An antibody that covers a mixed surface of helices and loops has to bury nonpolar side chains without stranding the charged and polar groups between them. That is the problem posed by this site on a MafI family immunity protein from Microbulbifer. The binder is an antibody Fv. All structures and outcomes here are computed predictions, and none comes from an experiment.

The target sequence is: MSTINMEYLIKEGRELLQNLEDLASSYHVKSDMHEKLSWETVGIGGMLSQLVSGSELTYSLISSNLEKEWGQELVDSHPDLFKRVYRFRDAYYRAKNT

The starting Fv is: VH: DVQLKQSGPGLVQPSQSLSITCTVSGFQEELAFWHWVRQSPGKGLEWLGVIAQRPTAPYNAAFISRLTISKDNSKSQVFFKMNSLQANDTGIYYCGRVSIDDVQIYWGQGTSVTVSS VL: DIQMTQTTSSLSASLGDRVTISCRASQDIYDITNWYQQKPDGTVKLLIYYTDNLQSGVPSRFSGSGSGTDYSLTISNLEQEDIATYFCQQNSDRSFTFGGGTKLEIK

Structure prediction before any mutation:
């Protein structure tokens, strides 16, 4: 059922948002890590709002290289979160293109 | 309905800091984004930054060196602070709230800021 | 930054007219465009989101259209309360850029 898959995608997006916000807030405001995580938070927020309500709060990421956006230091520090973000973005693009 | 009320000084001297508090009342959804925008005669509307429900805040690159956006979730308040104001920072500063679950954007009434010379 | 251009800064029309306000992006913004109304008292409201979706509570005489780099807001059957300045905004990148605005006046 397509609604069941969408429900799980939205739930994952909400959890990612919270986890990204929490992680970003653990870094100094204006630090490189805070900036990267804050922009990821805004990007996931925009994708999630598009899925839930059709609103566009922020930019829509199109075929970006997530490894480049995060950089090796952030990926190595948070590999499980990186994988979750990668999978969510991939699922979002598949849902949007269907 | 959600309402946003802004407070802060209307007159600021050059090189001083501007502080605005945006207080939300009414129903408040857990997942929301708070934007700050200003309007000036010479530059029209400019996006300044955004903060998520938790205190993460990316900024417009042009303002990153002197702008801080923060929140106090227990008081339903969002704070805007901009340092080193000059005459061209004169304008109307708005907070706006957008919920993930609602396409409606709620705007504060605006804070008119004049930077005297 | 993506530039949003509203070439018409001011526009006069009569009650009952159909008015179209144009907005052009400096690159493809993938339909991620909003339209806002700013009344003379300074209050700002969202009218149209994601190019052509009418915000709840906005009269059906407002509509949006466009794709790629070219977008427009149309007001049919112009009413006195439509005196305002209209702004487009793109959210396709991190700049969140607004158009310069089009001030609508009634003759």

Binder residues carry HC for heavy chain or LC for light chain, and unprefixed residues belong to the target. Numbering is sequential along each chain, not an antibody scheme. Each trial is compared with the template, the best design so far, which initially is the starting Fv.

Trial 1 changes LC aspartate 31 to asparagine, and the modelled interface is essentially unchanged. Neither side chain makes a lasting contact with the target, which may be why removing the charge matters so little. HC Thr56 picks up a contact with His34 elsewhere, but the template stays.

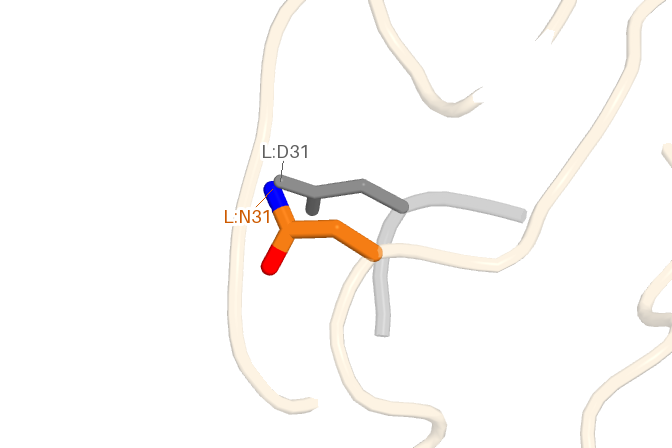
LC aspartate 31 to asparagine, with the old side chain gray, the new one orange and no target residue, blue in these close-ups, near enough to draw. These views use one predicted model apiece and draw its polar contacts as dashes; the discussion ignores those that don't recur across predictions.

Trial 2 combines HC isoleucine 100 to valine, LC isoleucine 32 to serine and LC aspartate 93 to glycine. The set is strongly disfavored by the calculation, which finds no reliable placement for the Fv. In the template, HC Ile100 rests against Leu48, Ser49 and Val52, and LC Ile32 against Ser60, while LC Asp93 has no stable partner. Shrinking both isoleucines may loosen the fit, but the three effects cannot be separated.

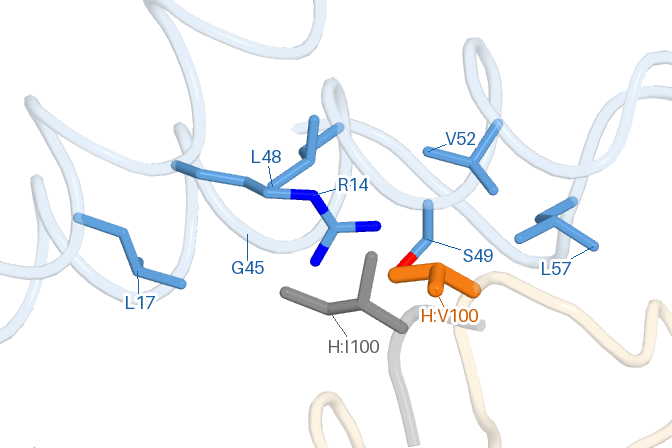
HC isoleucine 100 to valine, near target Leu48, Ser49 and Val52.

In trial 3, HC valine 98 to proline is expected to hurt badly, leaving the binding position uncertain. The valine lies against Leu57. Proline is also nonpolar, but it restricts the backbone and lacks an amide hydrogen, so it may distort the base of CDR-H3.

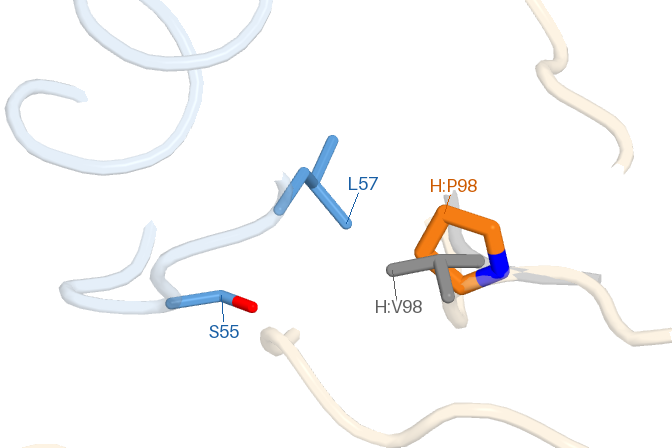
HC valine 98 to proline, overlaid on the template's pose beside target Ser55 and Leu57.

With LC asparagine 91 to arginine in trial 4, the modelled interface deteriorates sharply and no dependable arrangement emerges. The asparagine only skims the target loop from Glu56 to Ser60. Although Glu56 offers an opposite charge, arginine is probably too long for the available space.

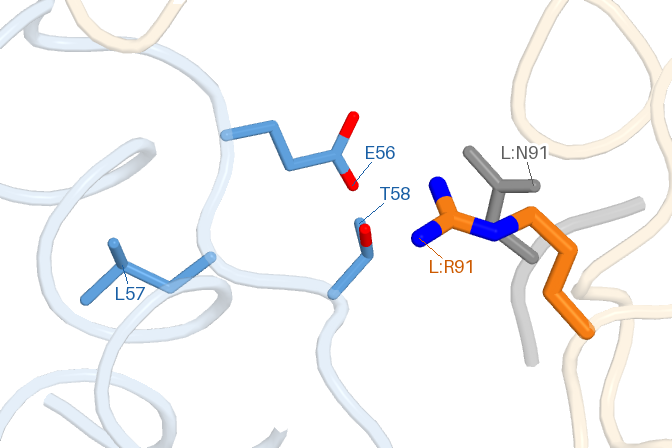
LC asparagine 91 to arginine, near target Glu56, Leu57 and Thr58.

Trial 5, LC phenylalanine 96 to glutamine, is predicted to weaken binding, and the pose becomes doubtful. The ring only grazes Val42, Thr58 and Tyr59, so its direct contacts explain little. This position commonly helps the two antibody domains fit together, a role that a flexible polar side chain may fill poorly.

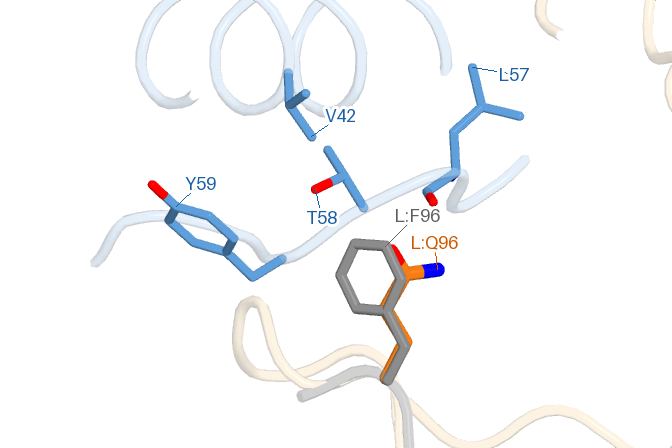
LC phenylalanine 96 to glutamine, overlaid on the template's pose near target Val42, Thr58 and Tyr59.

Trial 6 takes HC phenylalanine 33 to leucine. The modelled interaction gets much weaker, with no convincing docking. The phenylalanine sits on Val42 and Gly45, where the absence of a glycine side chain lets a flat ring approach the helix closely. Leucine keeps the nonpolar character but presumably cannot reproduce that shape.

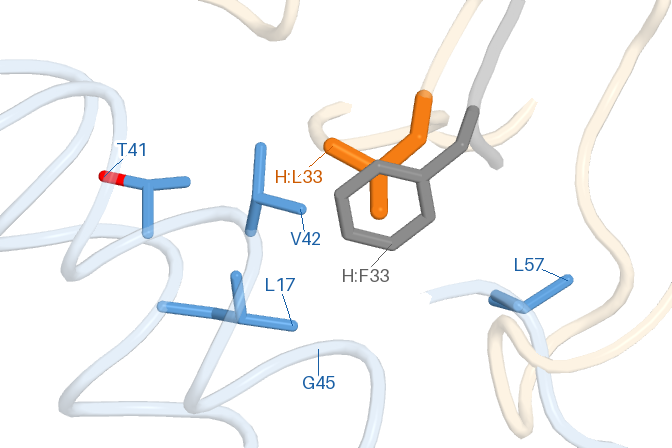
HC phenylalanine 33 to leucine, overlaid on the template's pose near target Val42 and Gly45.

Trial 7 joins HC phenylalanine 33 to valine, HC arginine 54 to proline and HC alanine 57 to serine. Together they are heavily disfavored by the calculation, and the complex is poorly defined. They remove both the ring over Val42 and Gly45 and an arginine that contacts Glu21 and forms a salt bridge with Asp22. The alanine merely brushes His34 and Ser38. Given trial 6, losing the ring might suffice, though it is not isolated here.

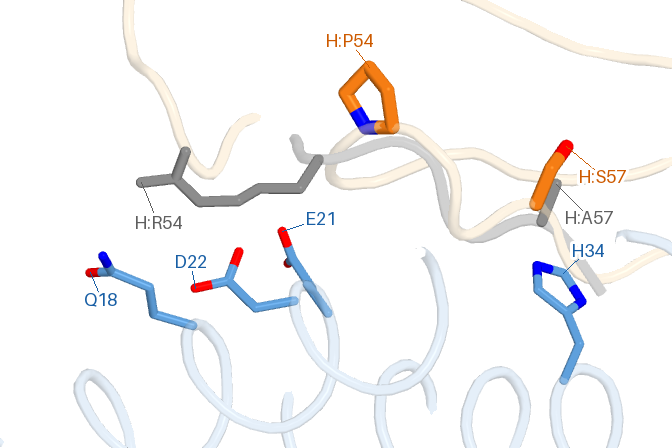
HC arginine 54 to proline and HC alanine 57 to serine, overlaid on the template's pose near target Glu21, Asp22 and His34.

HC isoleucine 100 to aspartate, in trial 8, is predicted to weaken binding greatly, and the Fv finds no settled position. The isoleucine covers Leu48, Ser49 and Val52 while making a backbone hydrogen bond with Ser53. A carboxylate here would have to shed water against largely nonpolar neighbors, a likely source of the penalty.

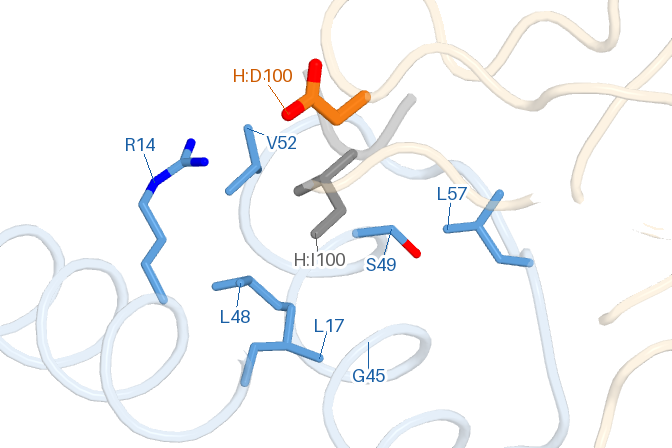
HC isoleucine 100 to aspartate, overlaid on the template's pose near target Leu48, Ser49 and Val52.

Trial 9 converts HC leucine 31 to glycine, which is expected to hurt severely and yields no trustworthy pose. The leucine has only a glancing contact with Arg14, too little to explain the result. Glycine may instead make CDR-H1 too flexible to hold nearby HC Phe33 in place.

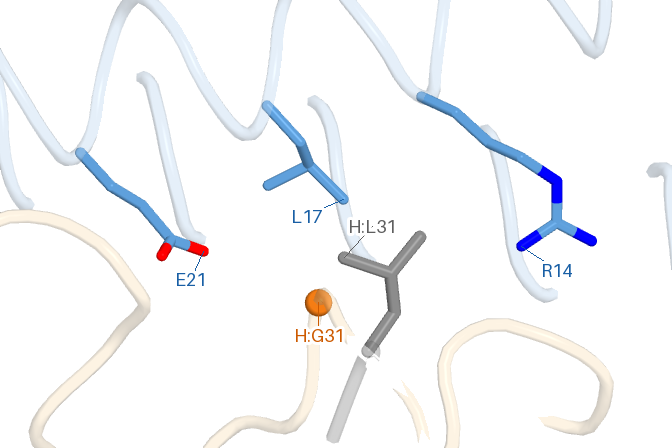
HC leucine 31 to glycine, overlaid on the template's pose near target Arg14, Leu17 and Glu21.

When trial 10 changes HC phenylalanine 33 to lysine, the modelled interface deteriorates drastically and its geometry is unresolved. Val42 and Gly45 offer no partner for a positive charge. Since uncharged leucine also fares badly, the simplest inference is that the ring itself matters.

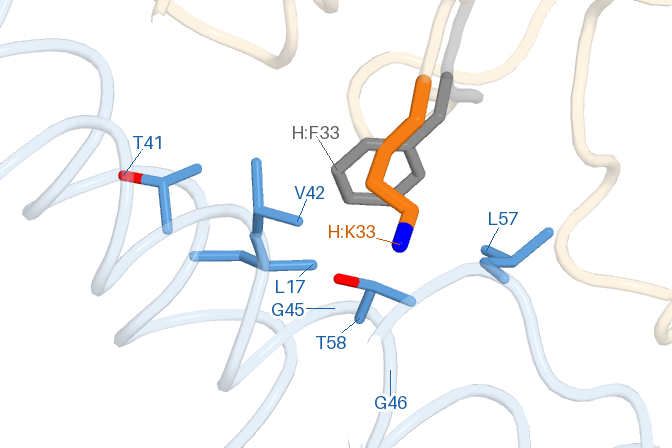
HC phenylalanine 33 to lysine, overlaid on the template's pose near target Thr41, Val42 and Gly45.

Trial 11 brings together HC isoleucine 100 to glutamate, LC isoleucine 32 to proline and LC aspartate 93 to threonine. The modelled interaction gets far weaker, without a credible placement. An acid again replaces the side chain facing Leu48 and Val52, echoing trial 8. However, proline also replaces the residue touching Ser60 and could bend CDR-L1, so no single cause can be assigned.

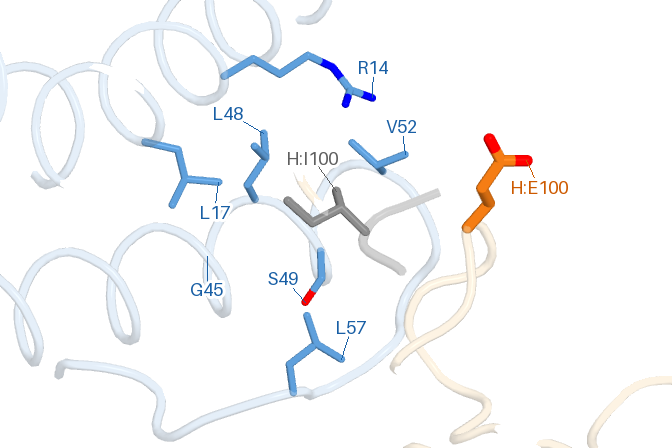
HC isoleucine 100 to glutamate, overlaid on the template's pose near target Leu48, Ser49 and Val52.

Trial 12 makes HC alanine 52 to threonine, HC proline 58 to serine and LC arginine 94 to isoleucine. This combination is predicted to weaken binding substantially, and the docking is unclear. In the template, the alanine just reaches Glu21 and Thr41, the proline lies against Ser38, Trp39 and Val42, and the arginine leans on Trp39. Altering two neighbors of that tryptophan at once is a plausible cause.

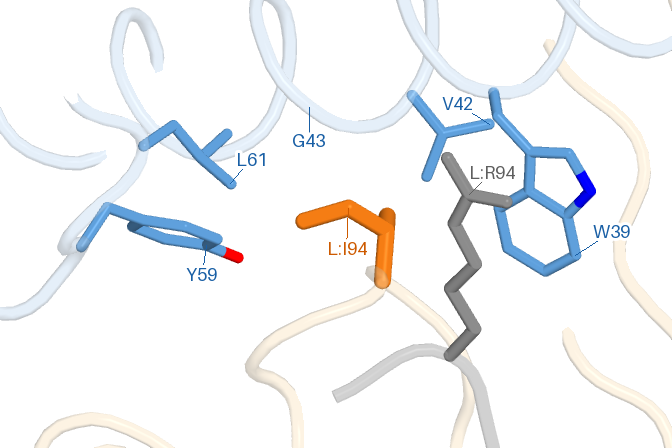
LC arginine 94 to isoleucine, near target Trp39, Val42 and Tyr59.

Trial 13 changes HC proline 58 to valine, which is strongly favored by the calculation and becomes the template. Valine meets the same Ser38, Trp39 and Val42, so the list of partners does not explain the gain. Its branched nonpolar side chain may fit them better, or the freer backbone may let CDR-H2 settle. Elsewhere, LC Tyr49 trades Gly54 for Lys96, LC Tyr50 takes over Ile62 from LC Tyr30, and HC Ile64 loses its backbone hydrogen bond to Lys30.

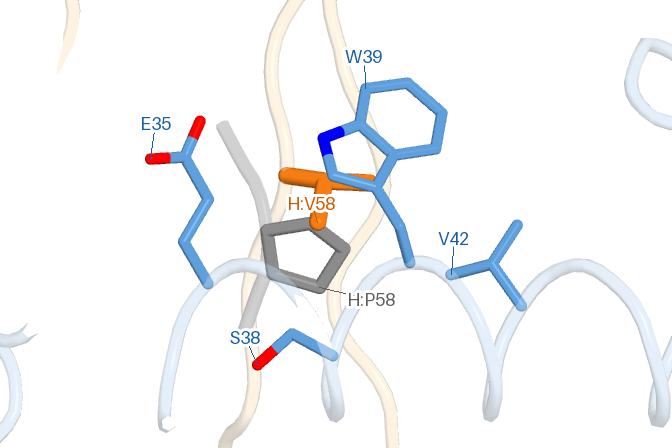
HC proline 58 to valine, beside target Glu35, Ser38, Trp39 and Val42.

Trial 14 combines HC alanine 52 to leucine, HC threonine 56 to serine and HC valine 103 to glutamine. The modelled interface improves, the Fv shifts, and all three substitutions enter the template. Leucine reaches Leu17 and Thr41, adding nonpolar contact where alanine made little. Serine replaces the threonine's loose contacts by settling against Ser38 and Thr41 and hydrogen bonding to the latter. Glutamine, like the valine, touches the target only lightly, though over a wider stretch between Ser49 and Leu57.

With the shift, HC Phe33 gains Gly46, and HC Gln53 and HC Pro55 come to rest on Glu21. The contact of HC Leu31 with Arg14, the backbone hydrogen bond between HC Gln53 and Glu21, and the salt bridge from HC Arg54 to Asp22 all disappear. That bridge therefore seems dispensable, but credit for the gain belongs to the set.

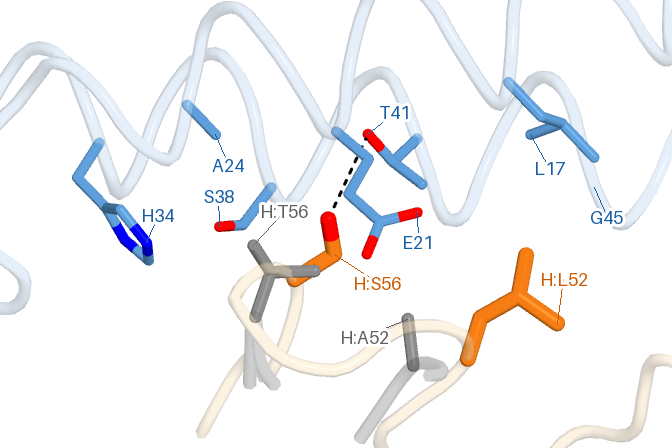
HC threonine 56 to serine and HC alanine 52 to leucine, near target Leu17, Glu21, Ser38 and Thr41.

In trial 15, LC arginine 94 to serine is expected to hurt a great deal, and the pose is no longer well defined. Arginine can lay its long chain and flat charged tip against the ring of Trp39. Serine is probably too short to do so, and the isoleucine of trial 12 likewise lacks that reach.

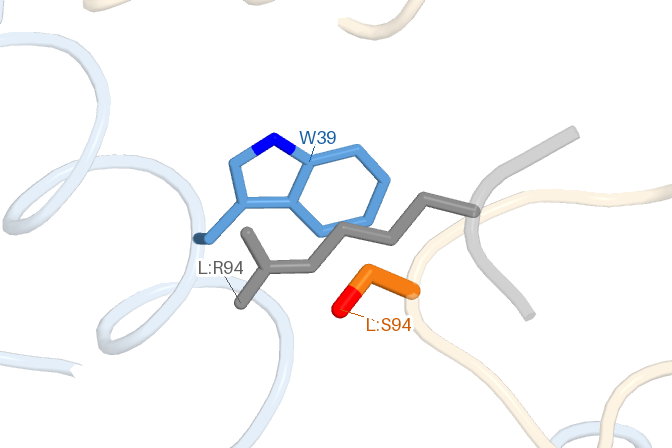
LC arginine 94 to serine, overlaid on the template's pose beside target Trp39.

Trial 16 introduces HC arginine 54 to tryptophan, HC serine 56 to valine and HC isoleucine 100 to serine. The modelled interaction gets weaker and the Fv moves. Tryptophan contacts Leu17 and Glu21, where arginine only grazed Glu21. Valine adds Glu21 but cannot keep the hydrogen bond to Thr41. HC Ser100 retains contact with Ser49 while giving up Gly45, Leu48 and the backbone hydrogen bond to Ser49. Among other rearrangements, HC Leu52 exchanges Leu17 for Val42. The losses apparently outweigh the new packing, though no substitution is tested alone.

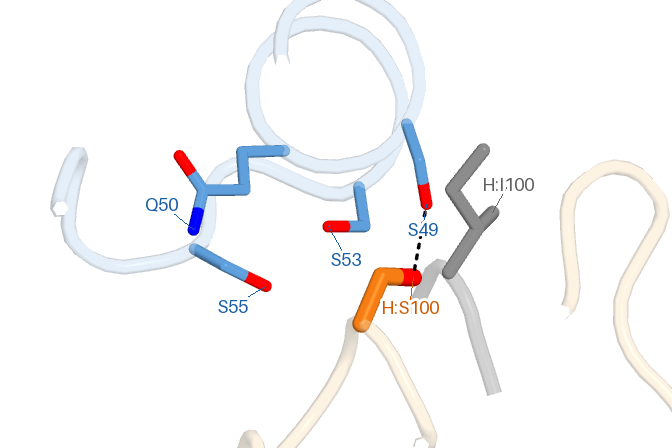
HC isoleucine 100 to serine, with the earlier binder overlaid on the new pose near target Ser49, Gln50 and Ser53.

Trial 17, LC aspartate 52 to lysine, is predicted to strengthen binding and is carried forward. Neither residue touches the target consistently. HC Gln53 and HC Pro55 even lose their packing against Glu21, and LC Asn91 loses Thr58, so contacts do not account for the gain. One possibility is a longer-range charge effect, since neighboring CDR-L2 residues lie against acidic Glu56.

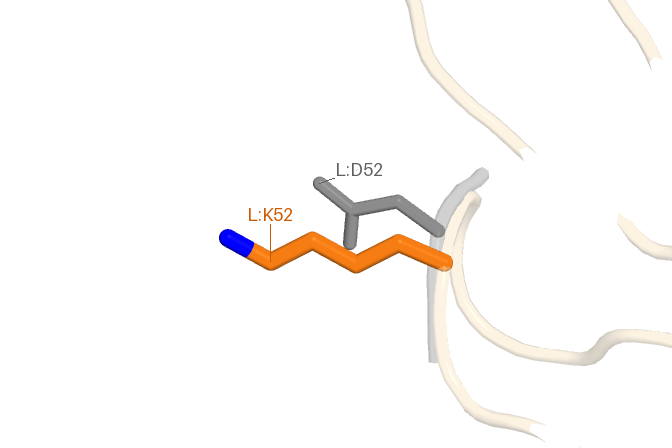
LC aspartate 52 to lysine, with no target residue near enough to draw.

The best design overall is that of trial 17, which is far more favored by the calculation than the start and has a confidently modelled interface. It carries HC Leu52, HC Ser56, HC Val58, HC Gln103 and LC Lys52.

Its sequence is: VH: DVQLKQSGPGLVQPSQSLSITCTVSGFQEELAFWHWVRQSPGKGLEWLGVILQRPSAVYNAAFISRLTISKDNSKSQVFFKMNSLQANDTGIYYCGRVSIDDQQIYWGQGTSVTVSS VL: DIQMTQTTSSLSASLGDRVTISCRASQDIYDITNWYQQKPDGTVKLLIYYTKNLQSGVPSRFSGSGSGTDYSLTISNLEQEDIATYFCQQNSDRSFTFGGGTKLEIK

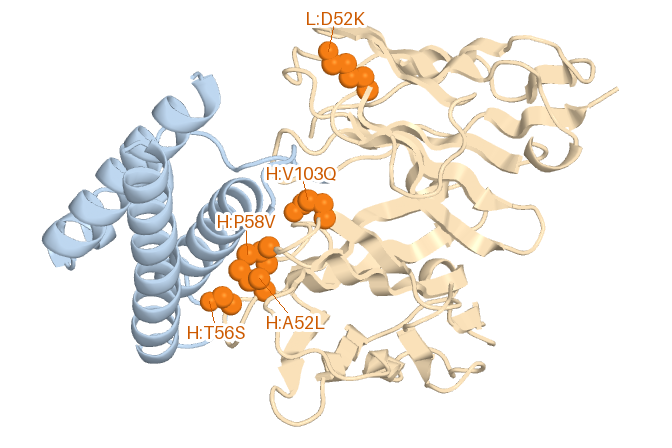
The final complex, with the target pale blue, the binder pale orange and the substituted side chains as orange spheres.

For this target, the predictions favor close, shape-matched cover of the helical surface. They call for a flat aromatic ring at HC 33, over Val42, Gly45 and Gly46, and a sizable aliphatic side chain at HC 100, against Leu48 and Ser49. Trp39 is best surrounded by valine at HC 58, arginine at LC 94, and the rings of HC Trp47 and LC Phe96.

Around this core, the favored design places leucine at HC 52 against Leu17, a small serine at HC 56 beside Ser38 and Thr41, and glutamine at HC 103, which in the final model hydrogen bonds to Ser49 and the backbone of Thr58. These three are supported only as a group. Lysine is preferred to aspartate at LC 52, despite making no steady contact.

The predictions argue against charged or smaller side chains at HC 33 and HC 100, shortening LC 94, arginine at LC 91 and glutamine at LC 96. They also disfavor glycine at HC 31 and proline at HC 98, probably because the loops must keep their shape to present the side chains that carry the interface.